# Editing a minibinder against a bacterial CheW-like protein

Our target is a bacterial CheW-like domain-containing protein.

Target sequence: MANNISVVEDGKKQFIVVKIGSEQYGIDISYVDNIVRMQKITRVPKAQTYFKGIINLRGEIVPVMSIRTRMDLEPDVFTDVTRIIILKLEEHGVLGLIVDEVKEVVTLGPDEIDKVAYDARNSKSNFINGVGKHGEELISLFDTNSIIDESESV

Starting binder: SEEEREAKERARRELNRELARRALDYLDRYADDPEMVYDTIRVYTKGLGQNARRDGEPTEPFDEIFELLEEGDADNLIAKAREILRRFL

Folding the sequences together gives this model.
């Protein structure tokens, strides 16, 4: 059976809103598998500074990435509200993202999302494909695949 | 009109069903570890509550969950969350 999974009517999308630094970001809920608390991360010697290591989540080995480091922001400051969002990605498997806080799920319609063009002068724009309006707040919407693009490895 | 109202009700139901299914799947996988499900319950039921408020629907079931989240009684929280989430399926 090769049916398209029907999106909800009129293109509404649902995002998990996270805090990173002083800003809020939205991750399309279709990629999200779970939200877990920080736990000990086993370091894996090597490559990219944004790769913090692995965790053992009930027998499953999950690589963990720092989104702050991936976006070239200030270093992580872990608190009691820091969380790891577990993503399930068809091309890359399971990946954990460290975020400063998980706030809520929001539902945004197409009238509430503005597309954002890539701006080579702003490294954050490499990871954002839209801006959502939720009440008076703005939410930067992640292009989830851009976050995990490992082509930057040497 | 009536056709527009029915289409909005279907879209609203589908959105809420998706949230509930995701939350229930997480609860089924991690229910024996309350520390792993608290945020899922909080985040998804807050989203359902926002949808209900936006749509003019009652919010009392979600207020009960938020009270249980503050109390820290994991067994009652998980049981109540399952009860309420299943209503959307």
């Amino acid at each position: 059976m090769a049916n398209n999974i029907s999106v909800v009517e009129d293109g509404k999308k649902q995002f998990i809103v996270v805090k990173i630094g002083s800003e809020q970001y939205g991750i399309d809920i279709s990629y999200v598998d779970n939200i877990v608390r920080m736990q000990k991360i086993t370091r894996v010697p090597k490559a990219q500074t944004y790769f913090k290591g692995i965790i053992n989540l009930r027998g499953e080995i999950v690589p963990v990435m720092s989104i702050r480091t991936r976006m070239d922001l200030e270093p992580d400051v872990f608190t009691d509200v820091t969380r790891i969002i577990i993503l399930k990605l068809e091309e890359h498997g399971v990946l954990g993202l460290i975020v400063d806080e998980v706030k809520e799920v929001v539902t945004l319609g197409p009238d509430e999302i503005d597309k954002v063009a890539y701006d080579a002068r702003n490294s954050k724009s490499n990871f954002i494909n839209g801006v959502g309006k939720h009440g008076e707040e703005l939410i930067s919407l992640f292009d989830t695949n851009s976050i995990i693009d490992e082509s930057e490895s040497v | 009109s009536e056709e527009e109202r029915e289409a909005k009700e279907r879209a609203r139901r589908e959105l809420n069903r998706e949230l509930a299914r995701r939350a229930l799947d997480y609860l089924d996988r991690y229910a024996d570890d309350p520390e792993m499900v608290y945020d899922t319950i909080r985040v998804y039921t807050k989203g359902l509550g926002q949808n209900a408020r936006r749509d003019g629907e009652p919010t009392e079931p979600f207020d009960e969950i938020f009270e249980l989240l503050e109390e820290g009684d994991a067994d009652n929280l998980i049981a109540k969350a399952r009860e309420i989430l299943r209503r959307f399926l």

Every structure and outcome we discuss is a model's prediction, and none has been checked by experiment.

## p.Asp32Glu/p.Tyr44Gln

The model suggests that p.Asp32Glu/p.Tyr44Gln leaves affinity far lower than before. In the binder's loop, Asp32 forms a salt bridge with target Arg58, while glutamate finds no lasting partner. On helix 2, Tyr44 rests against target Ile29 and Val105, a hydrophobic patch that polar glutamine hardly reaches. The binder also shifts, gaining some polar contacts while its Leu15 leaves target Lys12 and Gln14. We cannot divide the blame between the edits, and the starting sequence remains our working design.

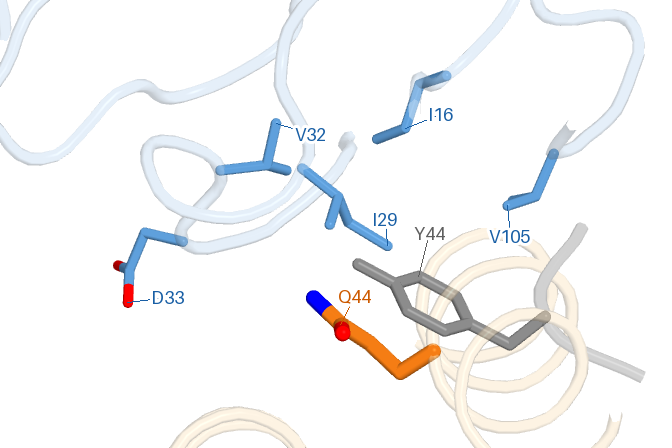
Here is p.Tyr44Gln by target Ile29, Val32, Asp33 and Val105, with the old side chain gray, the new one orange and target residues blue. Throughout, dashed lines are the polar contacts of just the one model drawn; the text counts only contacts that most of the models share.

## p.Asn76Asp

Our mutant is p.Asn76Asp, and we classify it as affinity-neutral in the prediction. Neither side chain at this helix 4 position holds a contact with the target, so the added charge probably goes unnoticed. We keep asparagine.

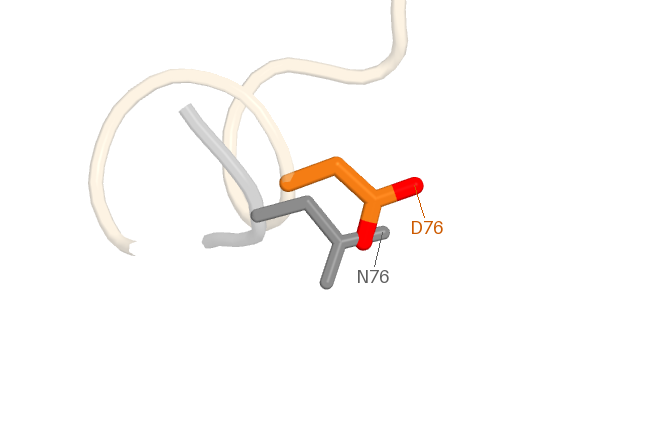
This is p.Asn76Asp, with no target residue near enough to draw.

## p.Tyr30Asn

So here's the deal with p.Tyr30Asn: it is predicted to bind better. Tyr30, on binder helix 1, lies against target Asn34 and Arg58. Asparagine instead hydrogen-bonds to target Asn34 and the backbone of Ile35, and binder Met36 gains contact with target Arg37. A compact polar side chain may fit this strand more comfortably than a bulky ring. This mutant becomes the working design.

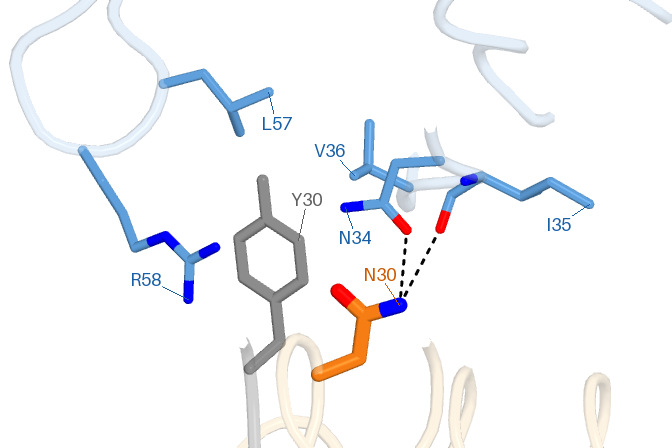
We see p.Tyr30Asn beside target Asn34, Ile35 and Arg58.

## p.Ala11Phe

My comment on p.Ala11Phe is that it seems to hurt predicted binding. Ala11, on binder helix 1, only grazes target Glu9 and Asp10, whereas phenylalanine presses against both and against Val8. Why would more contact be worse? Perhaps the ring shields those acidic groups from water without offering a polar partner. We leave this edit behind.

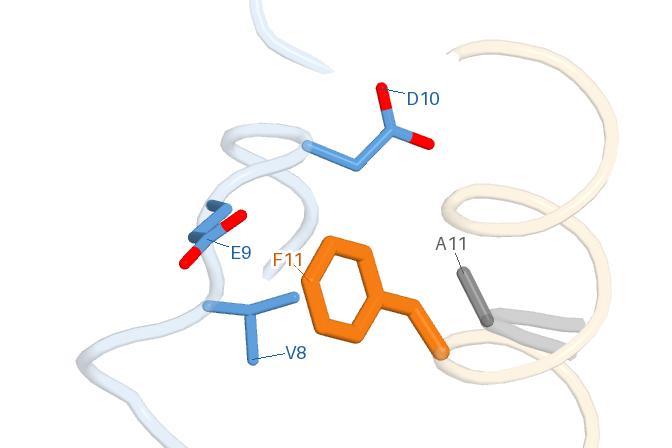
Here p.Ala11Phe appears with target Val8, Glu9 and Asp10.

## p.Lys46Arg

For p.Lys46Arg, the model's call is no real difference. On binder helix 2, lysine and arginine both lie along target Glu104 and form a salt bridge with it, so either positive side chain appears to serve. The working design keeps lysine.

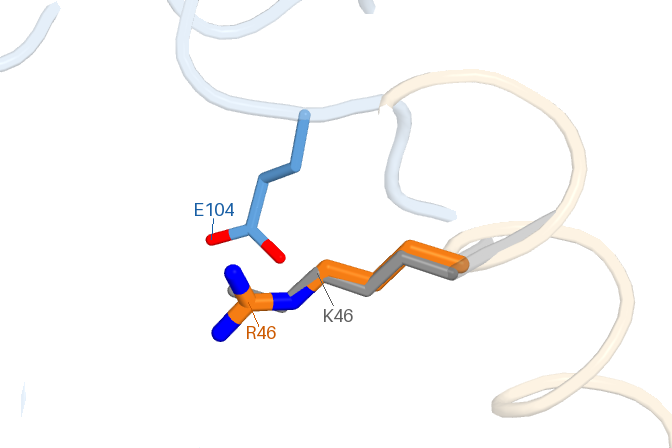
This view shows p.Lys46Arg next to target Glu104.

## p.Met36Lys

The model suggests that p.Met36Lys leaves affinity much lower than before. Met36, on binder helix 2, nestles among target Ile35, Val36, Arg37 and Arg83. Lysine gives up that packing and brings its positive charge near target Arg58. Binder Arg29 and Glu35 lose contacts too. Lost hydrophobic contact plus charge repulsion is a likely explanation, and methionine stays.

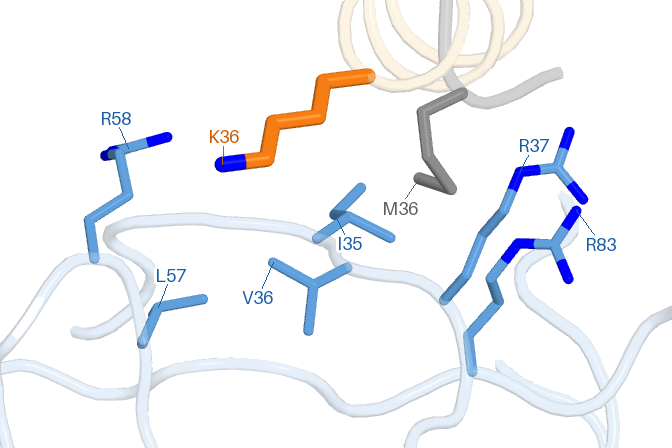
We see p.Met36Lys among target Ile35, Val36, Arg37, Arg58 and Arg83.

## p.Asn30Gln

The mutant p.Asn30Gln falls in the class of predicted affinity-neutral edits. The longer glutamine loses the hydrogen bonds to target Asn34 and Ile35, merely brushing the latter, and binder Arg29 loses its salt bridge to target Asp33. The contacts don't explain why this costs so little. It does caution us that the earlier gain may owe more to removing the ring than to those bonds. We keep Asn30.

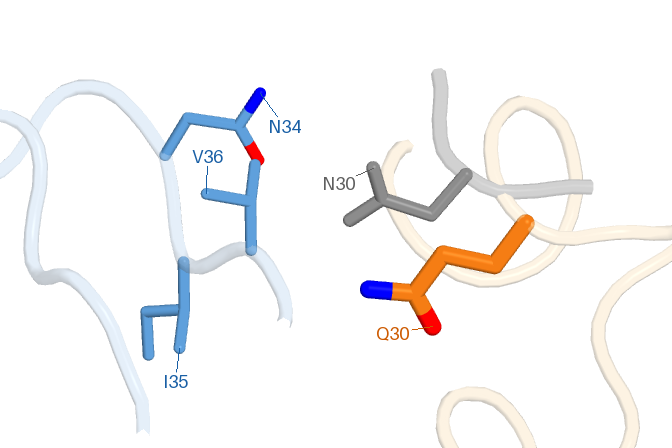
Here is p.Asn30Gln alongside target Asn34, Ile35 and Val36.

## p.Ala11Arg/p.Lys46Arg

Here's the story with p.Ala11Arg/p.Lys46Arg: the model expects it to bind better. Where alanine scarcely reaches the target, binder Arg11 lies against Asp10, forms a salt bridge with it and hydrogen-bonds to the backbone of target Lys12. Binder Arg46 simply preserves the pairing with target Glu104.

Since p.Lys46Arg alone is neutral, Arg11 probably deserves the credit. Unlike phenylalanine, it offers this acidic loop a complementary charge. Both edits enter the working design.

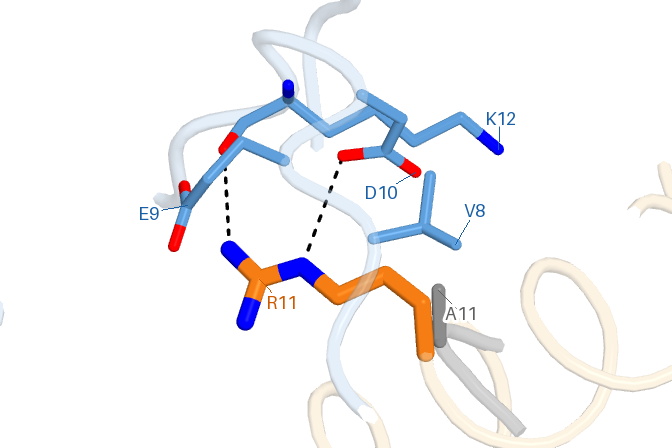
This is p.Ala11Arg with target Glu9, Asp10 and Lys12.

## p.Arg29Glu/p.Asn30Tyr

The note on p.Arg29Glu/p.Asn30Tyr is that it appears to weaken binding in the model. Arg29, on binder helix 1, has a salt bridge and a backbone hydrogen bond with target Asp33. Glutamate trades these for a salt bridge to target Arg58 and a hydrogen bond to Asn34. Binder Tyr30 keeps asparagine's bond to target Asn34 and also bonds to the Ile35 backbone, while binder Tyr26 and Glu35 lose some packing.

Tyrosine has already fared worse than asparagine here, so we cannot pin the loss on the charge reversal. Neither edit is kept.

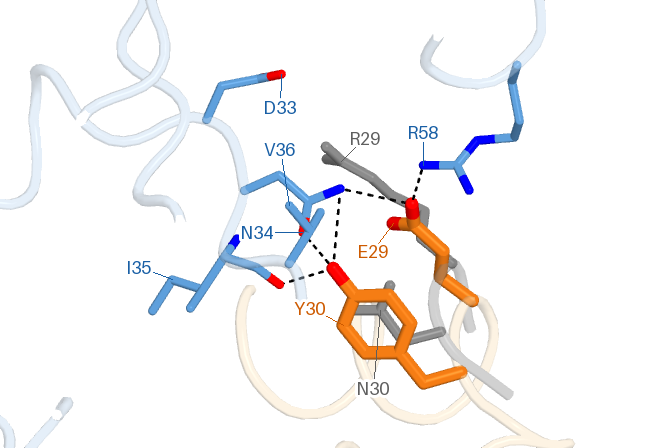
We see p.Arg29Glu/p.Asn30Tyr near target Asp33, Asn34, Ile35 and Arg58.

## p.Leu15Asp

On p.Leu15Asp, the computed verdict is far worse. Leu15, on binder helix 1, leans on target Lys12 and Gln14. Aspartate preserves only the backbone hydrogen bond with Gln14, and binder Arg11 loses its hold on target Asp10. Even with a lysine nearby, this spot seems to want a nonpolar side chain. Leucine stays.

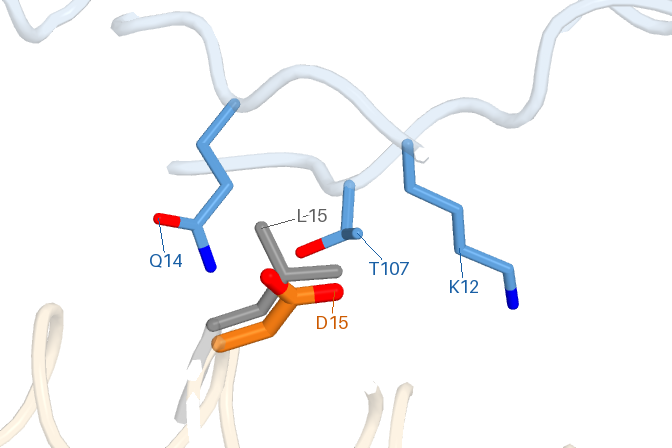
Here p.Leu15Asp is drawn with target Lys12, Gln14 and Thr107.

## p.Ile84Val

The model suggests that p.Ile84Val leaves affinity about where it was. We are on binder helix 4, where neither residue engages the target. A hydrogen bond appears between binder Gln50 and target His134, without evident benefit. We keep isoleucine.

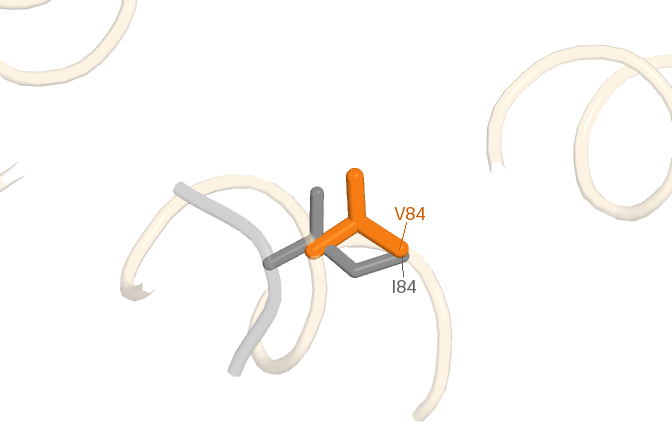
This is p.Ile84Val, with no target residue close enough to appear.

## p.Tyr44Phe

Our mutant is p.Tyr44Phe, and its predicted class is affinity-enhancing. In the working design, binder Tyr44 now touches only target Val105. Phenylalanine reaches both Ile29 and Val105, and binder Tyr26 gains contact with target Ile35. Removing the hydroxyl plausibly lets the ring settle into this hydrophobic patch, which also fits the poor showing of the mutant containing glutamine here. We carry Phe44 forward.

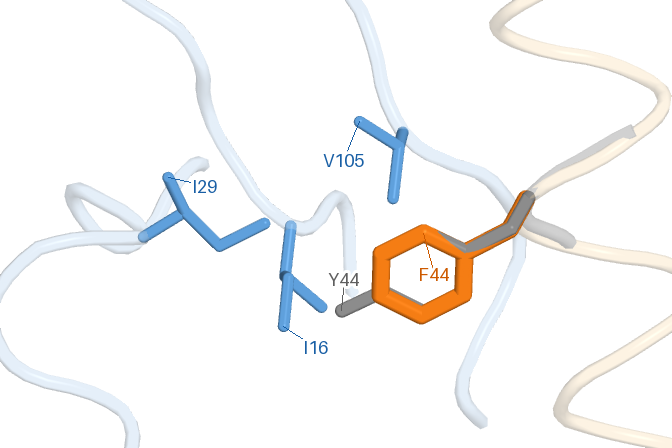
We see p.Tyr44Phe by target Ile16, Ile29 and Val105.

## p.Arg22Lys/p.Glu35Lys

So what about p.Arg22Lys/p.Glu35Lys? It is predicted to bind about the same. On binder helix 1, Lys22 reproduces arginine's packing on target Ile29 and its hydrogen bonds to the Ile29 and Val32 backbone. On helix 2, Lys35 exchanges glutamate's salt bridge with target Arg37 for one with Asp80, while staying beside the like-charged Arg37. Gains and losses may cancel, and we adopt neither edit.

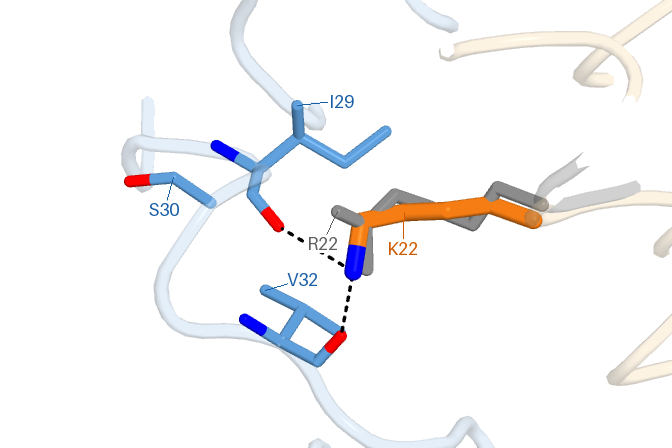
Here is p.Arg22Lys with target Ile29, Ser30 and Val32.

## p.Glu35Asn

My comment on p.Glu35Asn is that it seems not to matter for predicted binding. Asparagine still touches target Arg37 but forms no salt bridge, and binder Asp33 also comes into contact with that arginine. Together with the lysine result, this suggests that binder position 35 tolerates different charges. Glutamate stays.

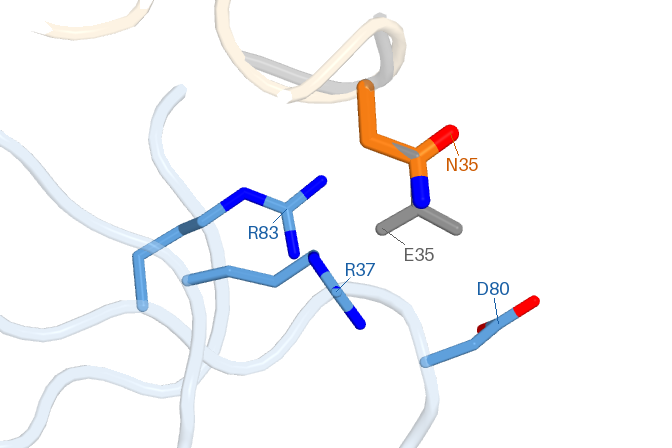
This view shows p.Glu35Asn near target Arg37, Asp80 and Arg83.

## p.Leu19Phe

For p.Leu19Phe, the model's call is much worse. On binder helix 1, both side chains sit against target Gln14 and Val105, but further along, binder Arg29 loses its packing and backbone hydrogen bond with target Asp33. The larger ring may nudge the helix out of place, though the contacts alone don't account for so large a drop. We keep leucine.

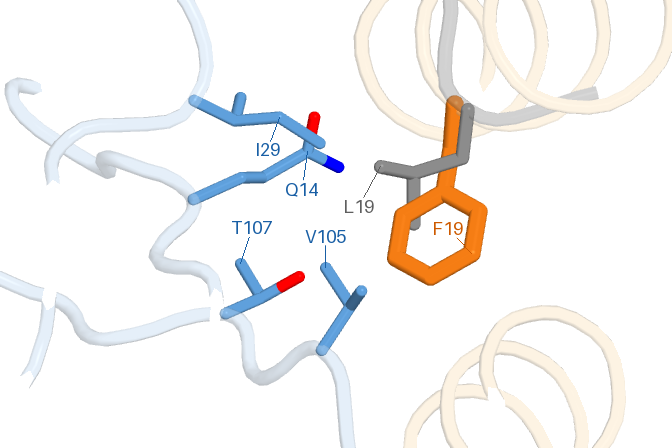
We see p.Leu19Phe among target Gln14, Ile29, Val105 and Thr107.

## What this target wants

The best design overall carries p.Ala11Arg/p.Tyr30Asn/p.Lys46Arg/p.Tyr44Phe. It is predicted to bind far better than the starting binder, and the model is confident about its interface.

Final binder: SEEEREAKERRRRELNRELARRALDYLDRNADDPEMVYDTIRVFTRGLGQNARRDGEPTEPFDEIFELLEEGDADNLIAKAREILRRFL

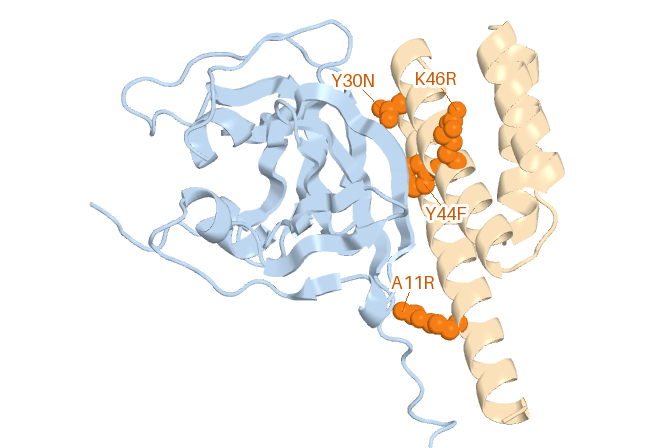
Here is the whole final complex, with the target pale blue, the binder pale orange and the changed side chains as orange spheres.

Binder helices 1 and 2 carry most of the interface, and the predictions favor well-fitted nonpolar side chains along them. That means leucine at 15 against target Lys12 and Gln14, leucine at 19 against Gln14 and Val105, methionine at 36 against Ile35 and Val36, and phenylalanine at 44 against Ile29 and Val105.

Around these, they favor arginine at binder position 11, facing target Asp10, and a polar amide at 30, near Asn34 and Ile35. Lysine or arginine appears to serve at binder positions 22 and 46, although Arg46 shows no steady contact in the final model. Position 35 is forgiving, and the edits at 76 and 84 make little difference. Binder Arg29 and Asp32 are prudent to retain for their salt bridges with target Asp33 and Arg58, respectively, though neither is changed alone. The same caution suits the unedited Tyr26, Asp39, Arg42, Val43, Gln50, Asn51 and Arg54, which all contact the target.

As for what to avoid, the predictions disfavor aspartate at binder position 15, lysine at 36, aromatic rings at 11, 19 and 30, and probably a polar side chain at 44.